A designed minibinder on dTDP-fucosamine acetyltransferase, one mutation at a time

Our target today is dTDP-fucosamine acetyltransferase from a Bacillota bacterium, an enzyme that, as its name says, puts an acetyl group on a nucleotide-linked sugar. The chain we work with may be one domain of it.

Target sequence: MDDLFILQPMVKDQIPAIAEIVAENRVFQRYQYNPQKIIHMLETAYDAKDILLTALENGKVRGFVWMQEQAVFGMSAYVKLIAVDYQHHQRGIGQLLMTAVESIAQKNGPNLFVLTSMDNLIAQKFYLRLGYESIGVIRNYVLPGVDELMMRKTWGSLRKE

The binder is a small protein of 68 residues, and we begin from this version.

Starting design: MEMIWVRIRDKKKGQQEYMAHIPNITPEEVKEIFRLADQIAETKDEEERERLIEKLIKLLEELEAKNQ

A model of the two together, with the target as the first chain:
Amino acid sequence: MDDLFILQPMVKDQIPAIAEIVAENRVFQRYQYNPQKIIHMLETAYDAKDILLTALENGKVRGFVWMQEQAVFGMSAYVKLIAVDYQHHQRGIGQLLMTAVESIAQKNGPNLFVLTSMDNLIAQKFYLRLGYESIGVIRNYVLPGVDELMMRKTWGSLRKE
Amino acid sequence: MEMIWVRIRDKKKGQQEYMAHIPNITPEEVKEIFRLADQIAETKDEEERERLIEKLIKLLEELEAKNQ
Repeated sequence: MDDLFILQPMVKDQIPAIAEIVAENRVFQRYQYNPQKIIHMLETAYDAKDILLTALENGKVRGFVWMQEQAVFGMSAYVKLIAVDYQHHQRGIGQLLMTAVESIAQKNGPNLFVLTSMDNLIAQKFYLRLGYESIGVIRNYVLPGVDELMMRKTWGSLRKE
Repeated sequence: MEMIWVRIRDKKKGQQEYMAHIPNITPEEVKEIFRLADQIAETKDEEERERLIEKLIKLLEELEAKNQ
């Protein structure tokens, strides 16, 4: 047996560990996320009852995912933030987290959207492998001079007829 | 929250994995899953670790069956 992961809803005492994982990630450092900002964002999301899942190994947080169920046009699920401890990359933790939020999203609708910068080729490849496809580019969206790529996984139309 | 996912992976068998999703789980059942996971992590004897893994899988199968 190589590893054992447990995914569960985030509890508040896990927030500091998650904040460290996010703050140490170079992707998020570009957007100037610091631990205190991330802690506040996660506490707000927890109080709002957003979907927050943690991946645990031996009681230690290895990754997490934050999803909002009715974000895109008020109708479709959106992954707001996903991060895996870099020291534990390539262990399928990101795929496990996405599989879980995809199962939750499908209960309310047939779409899950993600956003990643046009120059983040690693994240783009990750989402492509999981069945996401590019929807379009949002130019100059979050940071000046940085374009964001919207991607989506779908299981059908909003209406069956 | 009323759901949990568990993934157990064995790379020596071509990355075969066991996956369970339990959408309605009690706090006592969660405690038992974590207790077994801790024992598996702390056990150094491979034979005992395999026995504990089989015990955890059986528990997960029972819990999945109850949620059908």

The site is built around the start of the target chain. Target residues D3 to P9 form an exposed strand, with M1 and D2 leading into it. Beside it lie L53 and L56, the R91–G92 loop, and a helix that offers L96, A100, S103, I104 and K107. So the surface is largely greasy, with acidic D2 and D3 at one end and basic K107 elsewhere.

The binder lays its first strand along that target strand. The backbones of binder W5, R7 and R9 pair with target L7, F5 and D3. W5 also covers L7, L53, A100 and I104, while R7 forms a salt bridge with D3. Binder helices add F34 on I6, Q8 and L56, and A37 on L4. Please keep in mind that the structures and the effects of every mutation are computed from models of the interface; nothing here has been measured at the bench.

We take single mutations in turn, each made on the best design so far, which I will call the parent.

The first step is L56V, in the binder's second helix. L56V: binding is predicted to deteriorate versus the parent. The parent's leucine only grazes target L4, and the valine has no steady contact at all. Nearby, binder M1 lets go of P9 and I4 lets go of I6, though V6 now reaches L4. Valine is shorter, so it may simply fall short of the surface. The parent keeps L56.

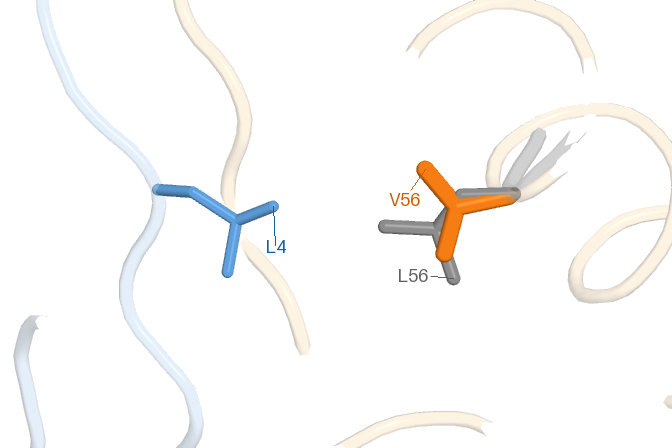
Close-up of L56V beside target L4, with the old side chain in gray, the new one in orange and the target in blue. Each close-up shows one of several predicted models, with close polar atoms joined by dashes; the text goes by what most predictions agree on, which may be fewer bonds.

The next step is W5Y, in the middle of the binder's first strand. In the presence of W5Y, predicted binding to the target appears diminished. The backbone pairing with L7 survives, and tyrosine still packs against L7 and A100. It even gains hydrogen bonds to S103 and to the backbone of A100. What it gives up is the packing on L53 and I104. The likely reason is size: the smaller ring covers less of this greasy patch, and the new polar contacts don't seem to make up for it. W5 stays.

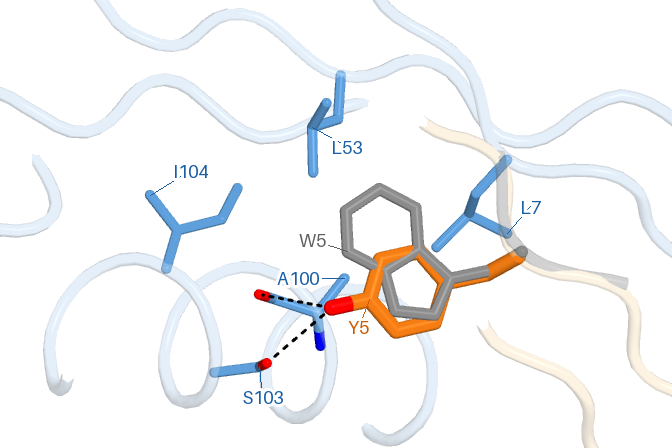
Close-up of W5Y with target residues L7, L53, A100, S103 and I104.

Now I8L, further along the same strand. With I8L, binding is predicted to weaken. Yet leucine touches the same target residues as isoleucine did, M1 and L4. The one recorded change is next door, where binder R9 now sits close to target R91, like charge near like charge. That may contribute, but the contacts don't settle the matter. The parent is unchanged.

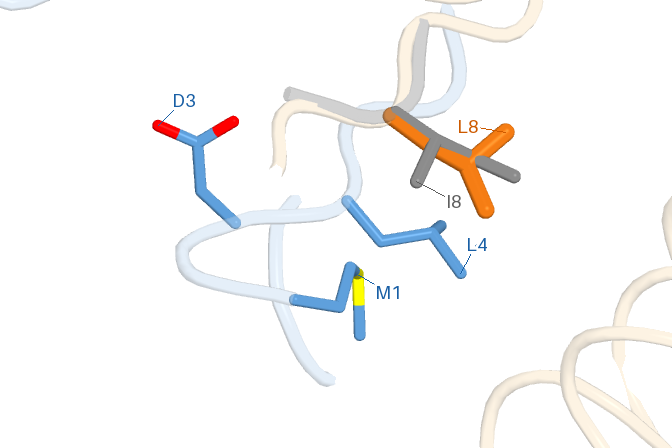
Close-up of I8L with target residues M1, D3 and L4.

We move to R9F, near the end of that strand. Owing to R9F, the complex is predicted to weaken greatly. In the parent, R9 pairs through its backbone with D2 and D3, lies against D3, and uses its side chain to hydrogen-bond the backbone of R91. The phenylalanine can't be placed reliably in the model, so we can't read its new contacts. One plausible reason is that an uncharged ring is a poor partner for acidic D3. R9 is retained.

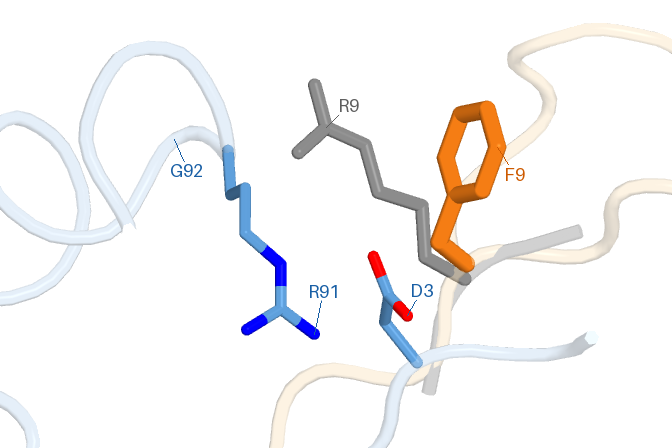
Close-up of R9F with target residues D3, R91 and G92.

Next is R7M, at the centre of the strand. R7M: binding is predicted to deteriorate sharply versus the parent. Methionine keeps the backbone pairing with F5 and the packing on F5 and L96. It loses the salt bridge with D3 and the side-chain hydrogen bonds to the backbone of R91 and G92. Binder K11 picks up a salt bridge with D3, but that doesn't rescue the prediction. The inference is that the charge and polarity of arginine matter here, beyond its greasy stem. R7 remains.

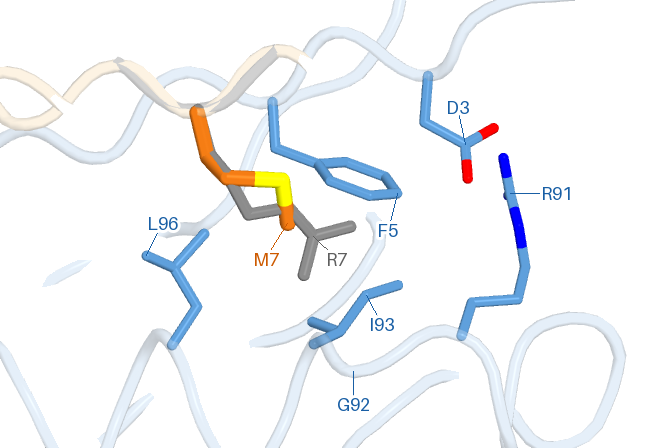
Close-up of R7M with target residues D3, F5, R91, G92, I93 and L96.

The following step is A37S, on the binder's first helix. In the presence of A37S, predicted binding appears essentially unaffected. Alanine packs on target L4; serine makes only light contact with L4 and I6. Around it, D10 settles on M1 while binder M1 leaves P9. Serine is nearly as small as alanine, which probably explains why so little changes. With no gain, the parent keeps A37.

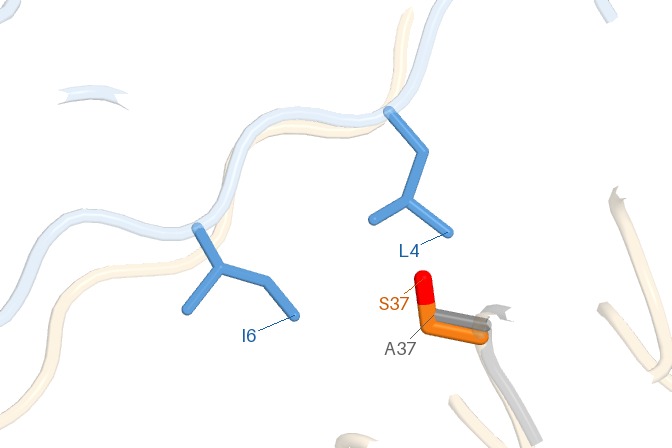
Close-up of A37S with target residues L4 and I6.

Now M3E, in the loop just before the first strand. With M3E, binding is predicted to improve. The methionine packs on I104. The glutamate instead forms a salt bridge with K107, on the same target helix. Some packing is lost nearby, M1 from P9 and I4 from I6, while D10 gains contact with M1. The gain plausibly comes from pairing opposite charges. M3E is carried forward, so the parent now has E3.

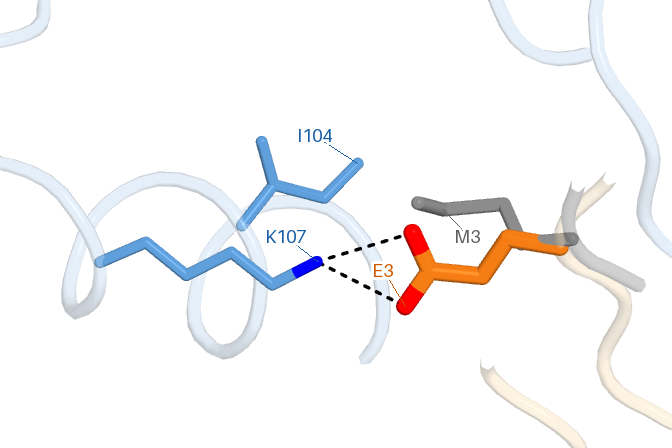
Close-up of M3E with target residues I104 and K107.

We stay at that position with E3Y. Owing to E3Y, the complex is predicted to weaken. Tyrosine finds plenty of surface, packing on P9, L53 and I104, but the salt bridge with K107 is gone, and binder V6 comes off I6. It seems that aromatic packing doesn't replace the charge pairing here. The parent holds on to E3.

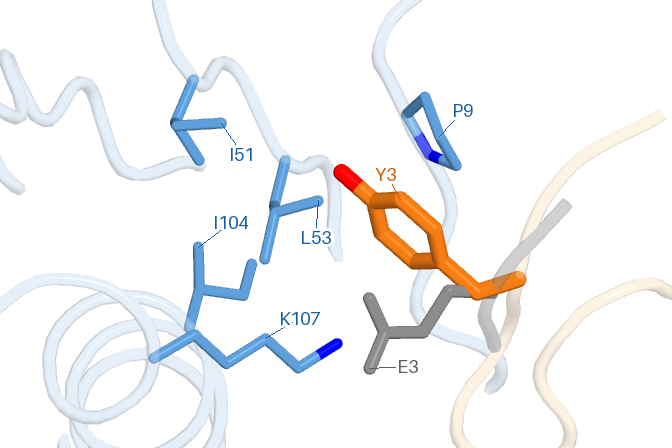
Close-up of E3Y with target residues P9, I51, L53, I104 and K107.

Next, D10W, towards the end of the first strand. D10W: binding is predicted to improve over the parent. The aspartate packs on M1 but sits near target D2, negative beside negative. The tryptophan touches M1 and D2 only lightly. Elsewhere, W5 gains a hydrogen bond to S103 and Q15 gains one to the backbone of M1, whereas R9 loses its backbone pairing with D2 and I53 leaves M1. Removing the like-charge clash may be what helps, more than anything the new ring touches. D10W is carried forward alongside M3E.

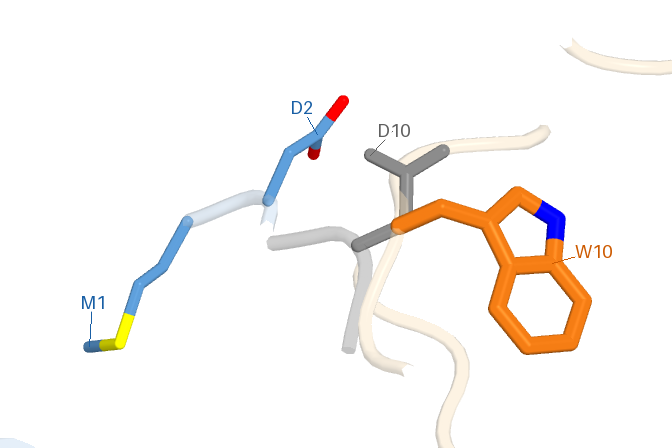
Close-up of D10W with target residues M1 and D2.

With this new parent, we return to R7M. In the presence of R7M, predicted binding appears strongly diminished. Again methionine keeps the pairing with F5 and the packing on F5 and L96, and again the D3 salt bridge and the hydrogen bonds to the R91 and G92 backbone disappear. K11 once more bridges to D3. This time W5 also loses S103 and Q15 loses M1. The same inference holds on both backgrounds: a greasy side chain can't supply arginine's polar contacts. R7 stays.

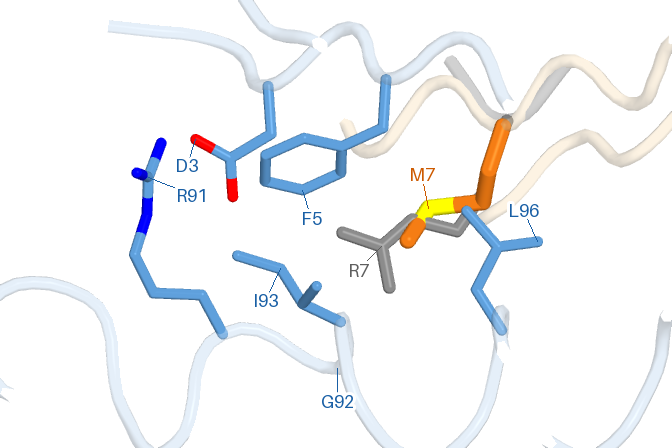
Close-up of R7M on the newer parent, with target residues D3, F5, R91, G92, I93 and L96.

Then R9L, back at a position we have seen. With R9L, binding is predicted to weaken severely. In this parent R9 has a salt bridge with D3 and a hydrogen bond to the backbone of R91, despite lying near that residue's like charge. Leucine keeps only the backbone pairing with D3. R7 suffers too, losing its own salt bridge with D3 and its packing on F5. Like phenylalanine before it, leucine has no charge to offer the aspartate, which is the probable cause. R9 is kept.

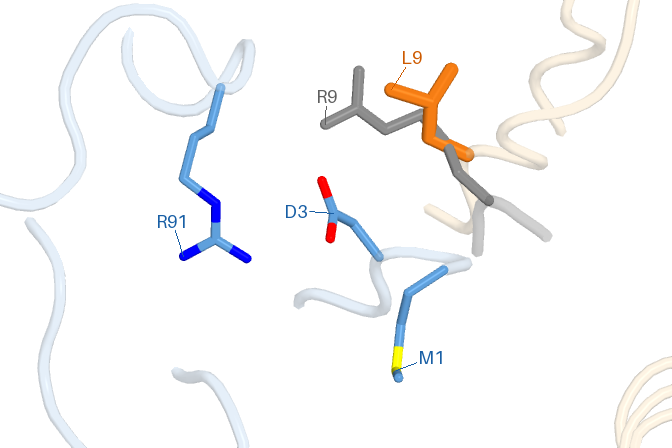
Close-up of R9L with target residues M1, D3 and R91.

The next step is E3D. Owing to E3D, the complex is predicted to stay about as it was. Aspartate is one carbon shorter, but it still makes the salt bridge with K107, which likely accounts for the steady result. W5 loses its hydrogen bond to S103, so that bond alone can't be decisive. Small contacts appear between E2 and P9, and between I4 and Q8. The parent keeps E3.

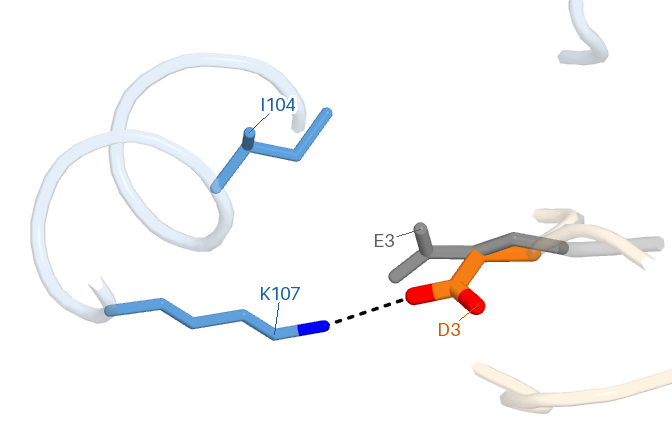
Close-up of E3D with target residues I104 and K107.

Now R49M, on the binder's second helix. R49M: binding is predicted to deteriorate versus the parent. The arginine forms a salt bridge with target D2; the methionine packs on M1 instead. R9 regains backbone pairing with D2, but K11 loses its backbone hydrogen bond there, and Q15 loses the one to M1. Trading a charge partner for D2 against greasy contact looks unfavorable. R49 stays.

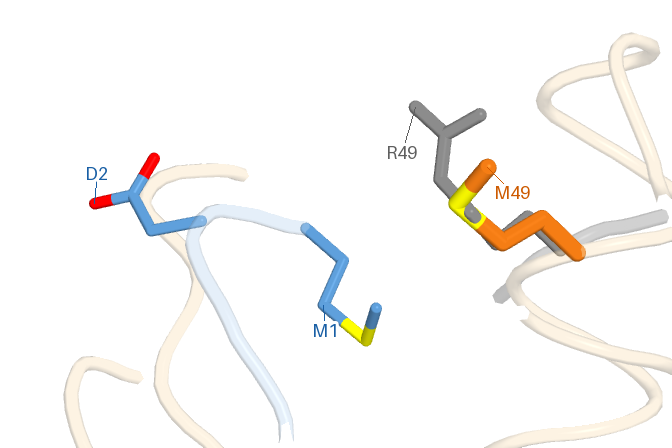
Close-up of R49M with target residues M1 and D2.

We come back to the tryptophan with W5S. In the presence of W5S, predicted binding appears greatly diminished. Serine retains the backbone pairing with L7 and some packing on it. The contacts with L53, A100, I104 and S103 all vanish. A small polar side chain probably leaves this greasy patch uncovered. The parent retains W5.

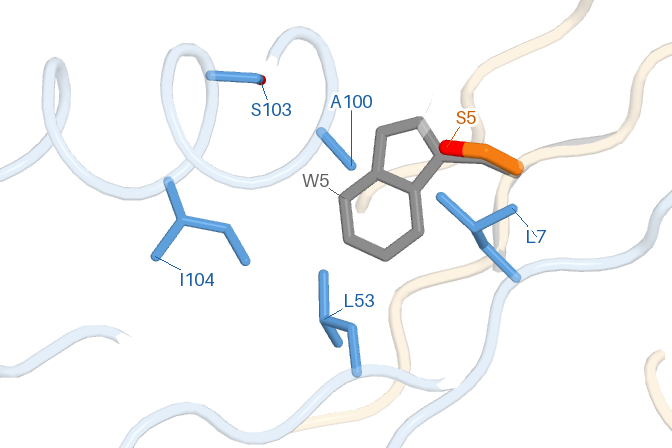
Close-up of W5S with target residues L7, L53, A100, S103 and I104.

Next is I4V, one residue earlier. With I4V, binding is predicted to weaken markedly. This one is puzzling, because isoleucine only brushes L7 and Q8, while valine packs on I6 and Q8. Hydrogen bonds are lost elsewhere, from W5 to S103, from K11 to D2 and from Q15 to M1, but the local contacts don't explain so large a drop. I4 remains in the parent.

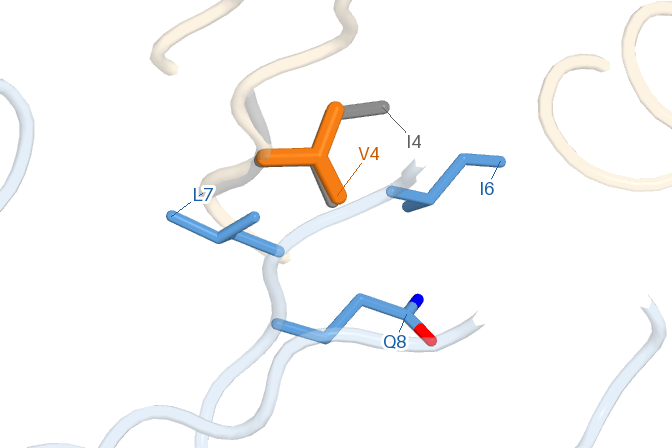
Close-up of I4V with target residues I6, L7 and Q8.

And now E3I, at the loop position once more. Owing to E3I, the complex is predicted to weaken greatly. Isoleucine packs on I104 but can't pair with K107. W5 also loses its contacts with L53 and S103, and V6 shifts from I6 to L4. Losing the negative charge is the likeliest culprit, as it was with tyrosine. The parent keeps E3.

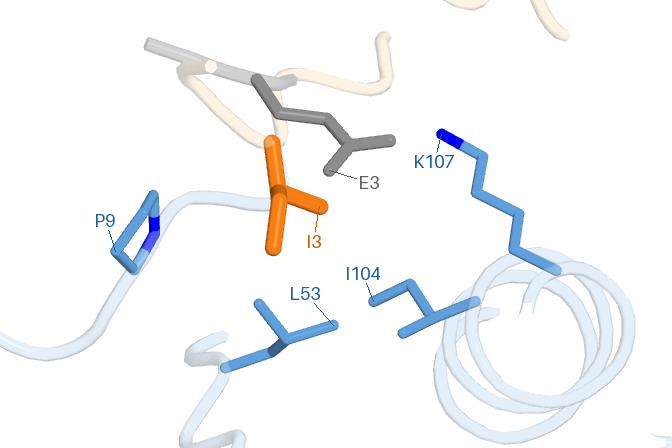
Close-up of E3I with target residues P9, L53, I104 and K107.

That leaves the parent carrying M3E + D10W as the best design overall, and it is predicted to bind far better than the starting version.

Final design: MEEIWVRIRWKKKGQQEYMAHIPNITPEEVKEIFRLADQIAETKDEEERERLIEKLIKLLEELEAKNQ

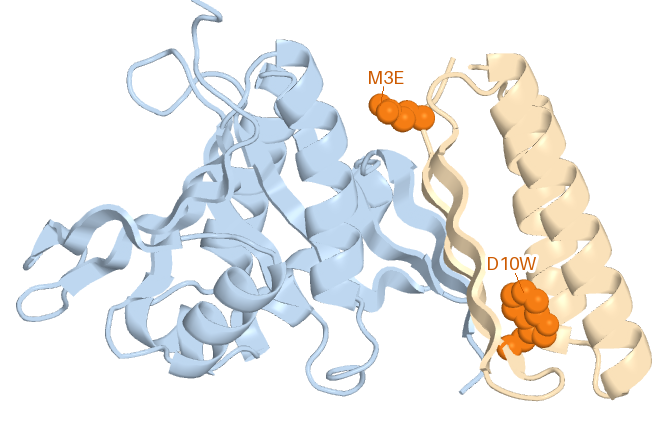
The whole final complex, with the target in pale blue, the binder in pale orange and the side chains that differ from the start as orange spheres.

So what does this target want from a binder? The predictions favor a strand laid along target residues D3 to L7, with the right side chains on it. At position 5 they favor a large aromatic: tryptophan over tyrosine, and either over serine. At 7 and 9 they favor arginine, to answer D3 and reach the backbone of the R91–G92 loop; every uncharged replacement tried there is costly. At 49, arginine is preferred to methionine, facing D2.

At position 3 they favor an acid. Glutamate and aspartate both pair with K107 and come out level, while methionine, tyrosine and isoleucine all fall behind. At 10, tryptophan beats aspartate, though that is a single comparison, and the safest reading is to avoid negative charge near D2. Position 37 accepts alanine or serine. At 4, 8 and 56 the original isoleucines and leucine are preferred, for reasons the contacts only partly show.

The broad lesson is to match charge at the edges and keep bulk over the greasy centre. Extra packing doesn't make up for a lost salt bridge in these models, and whether any of this holds in a tube is still an open question.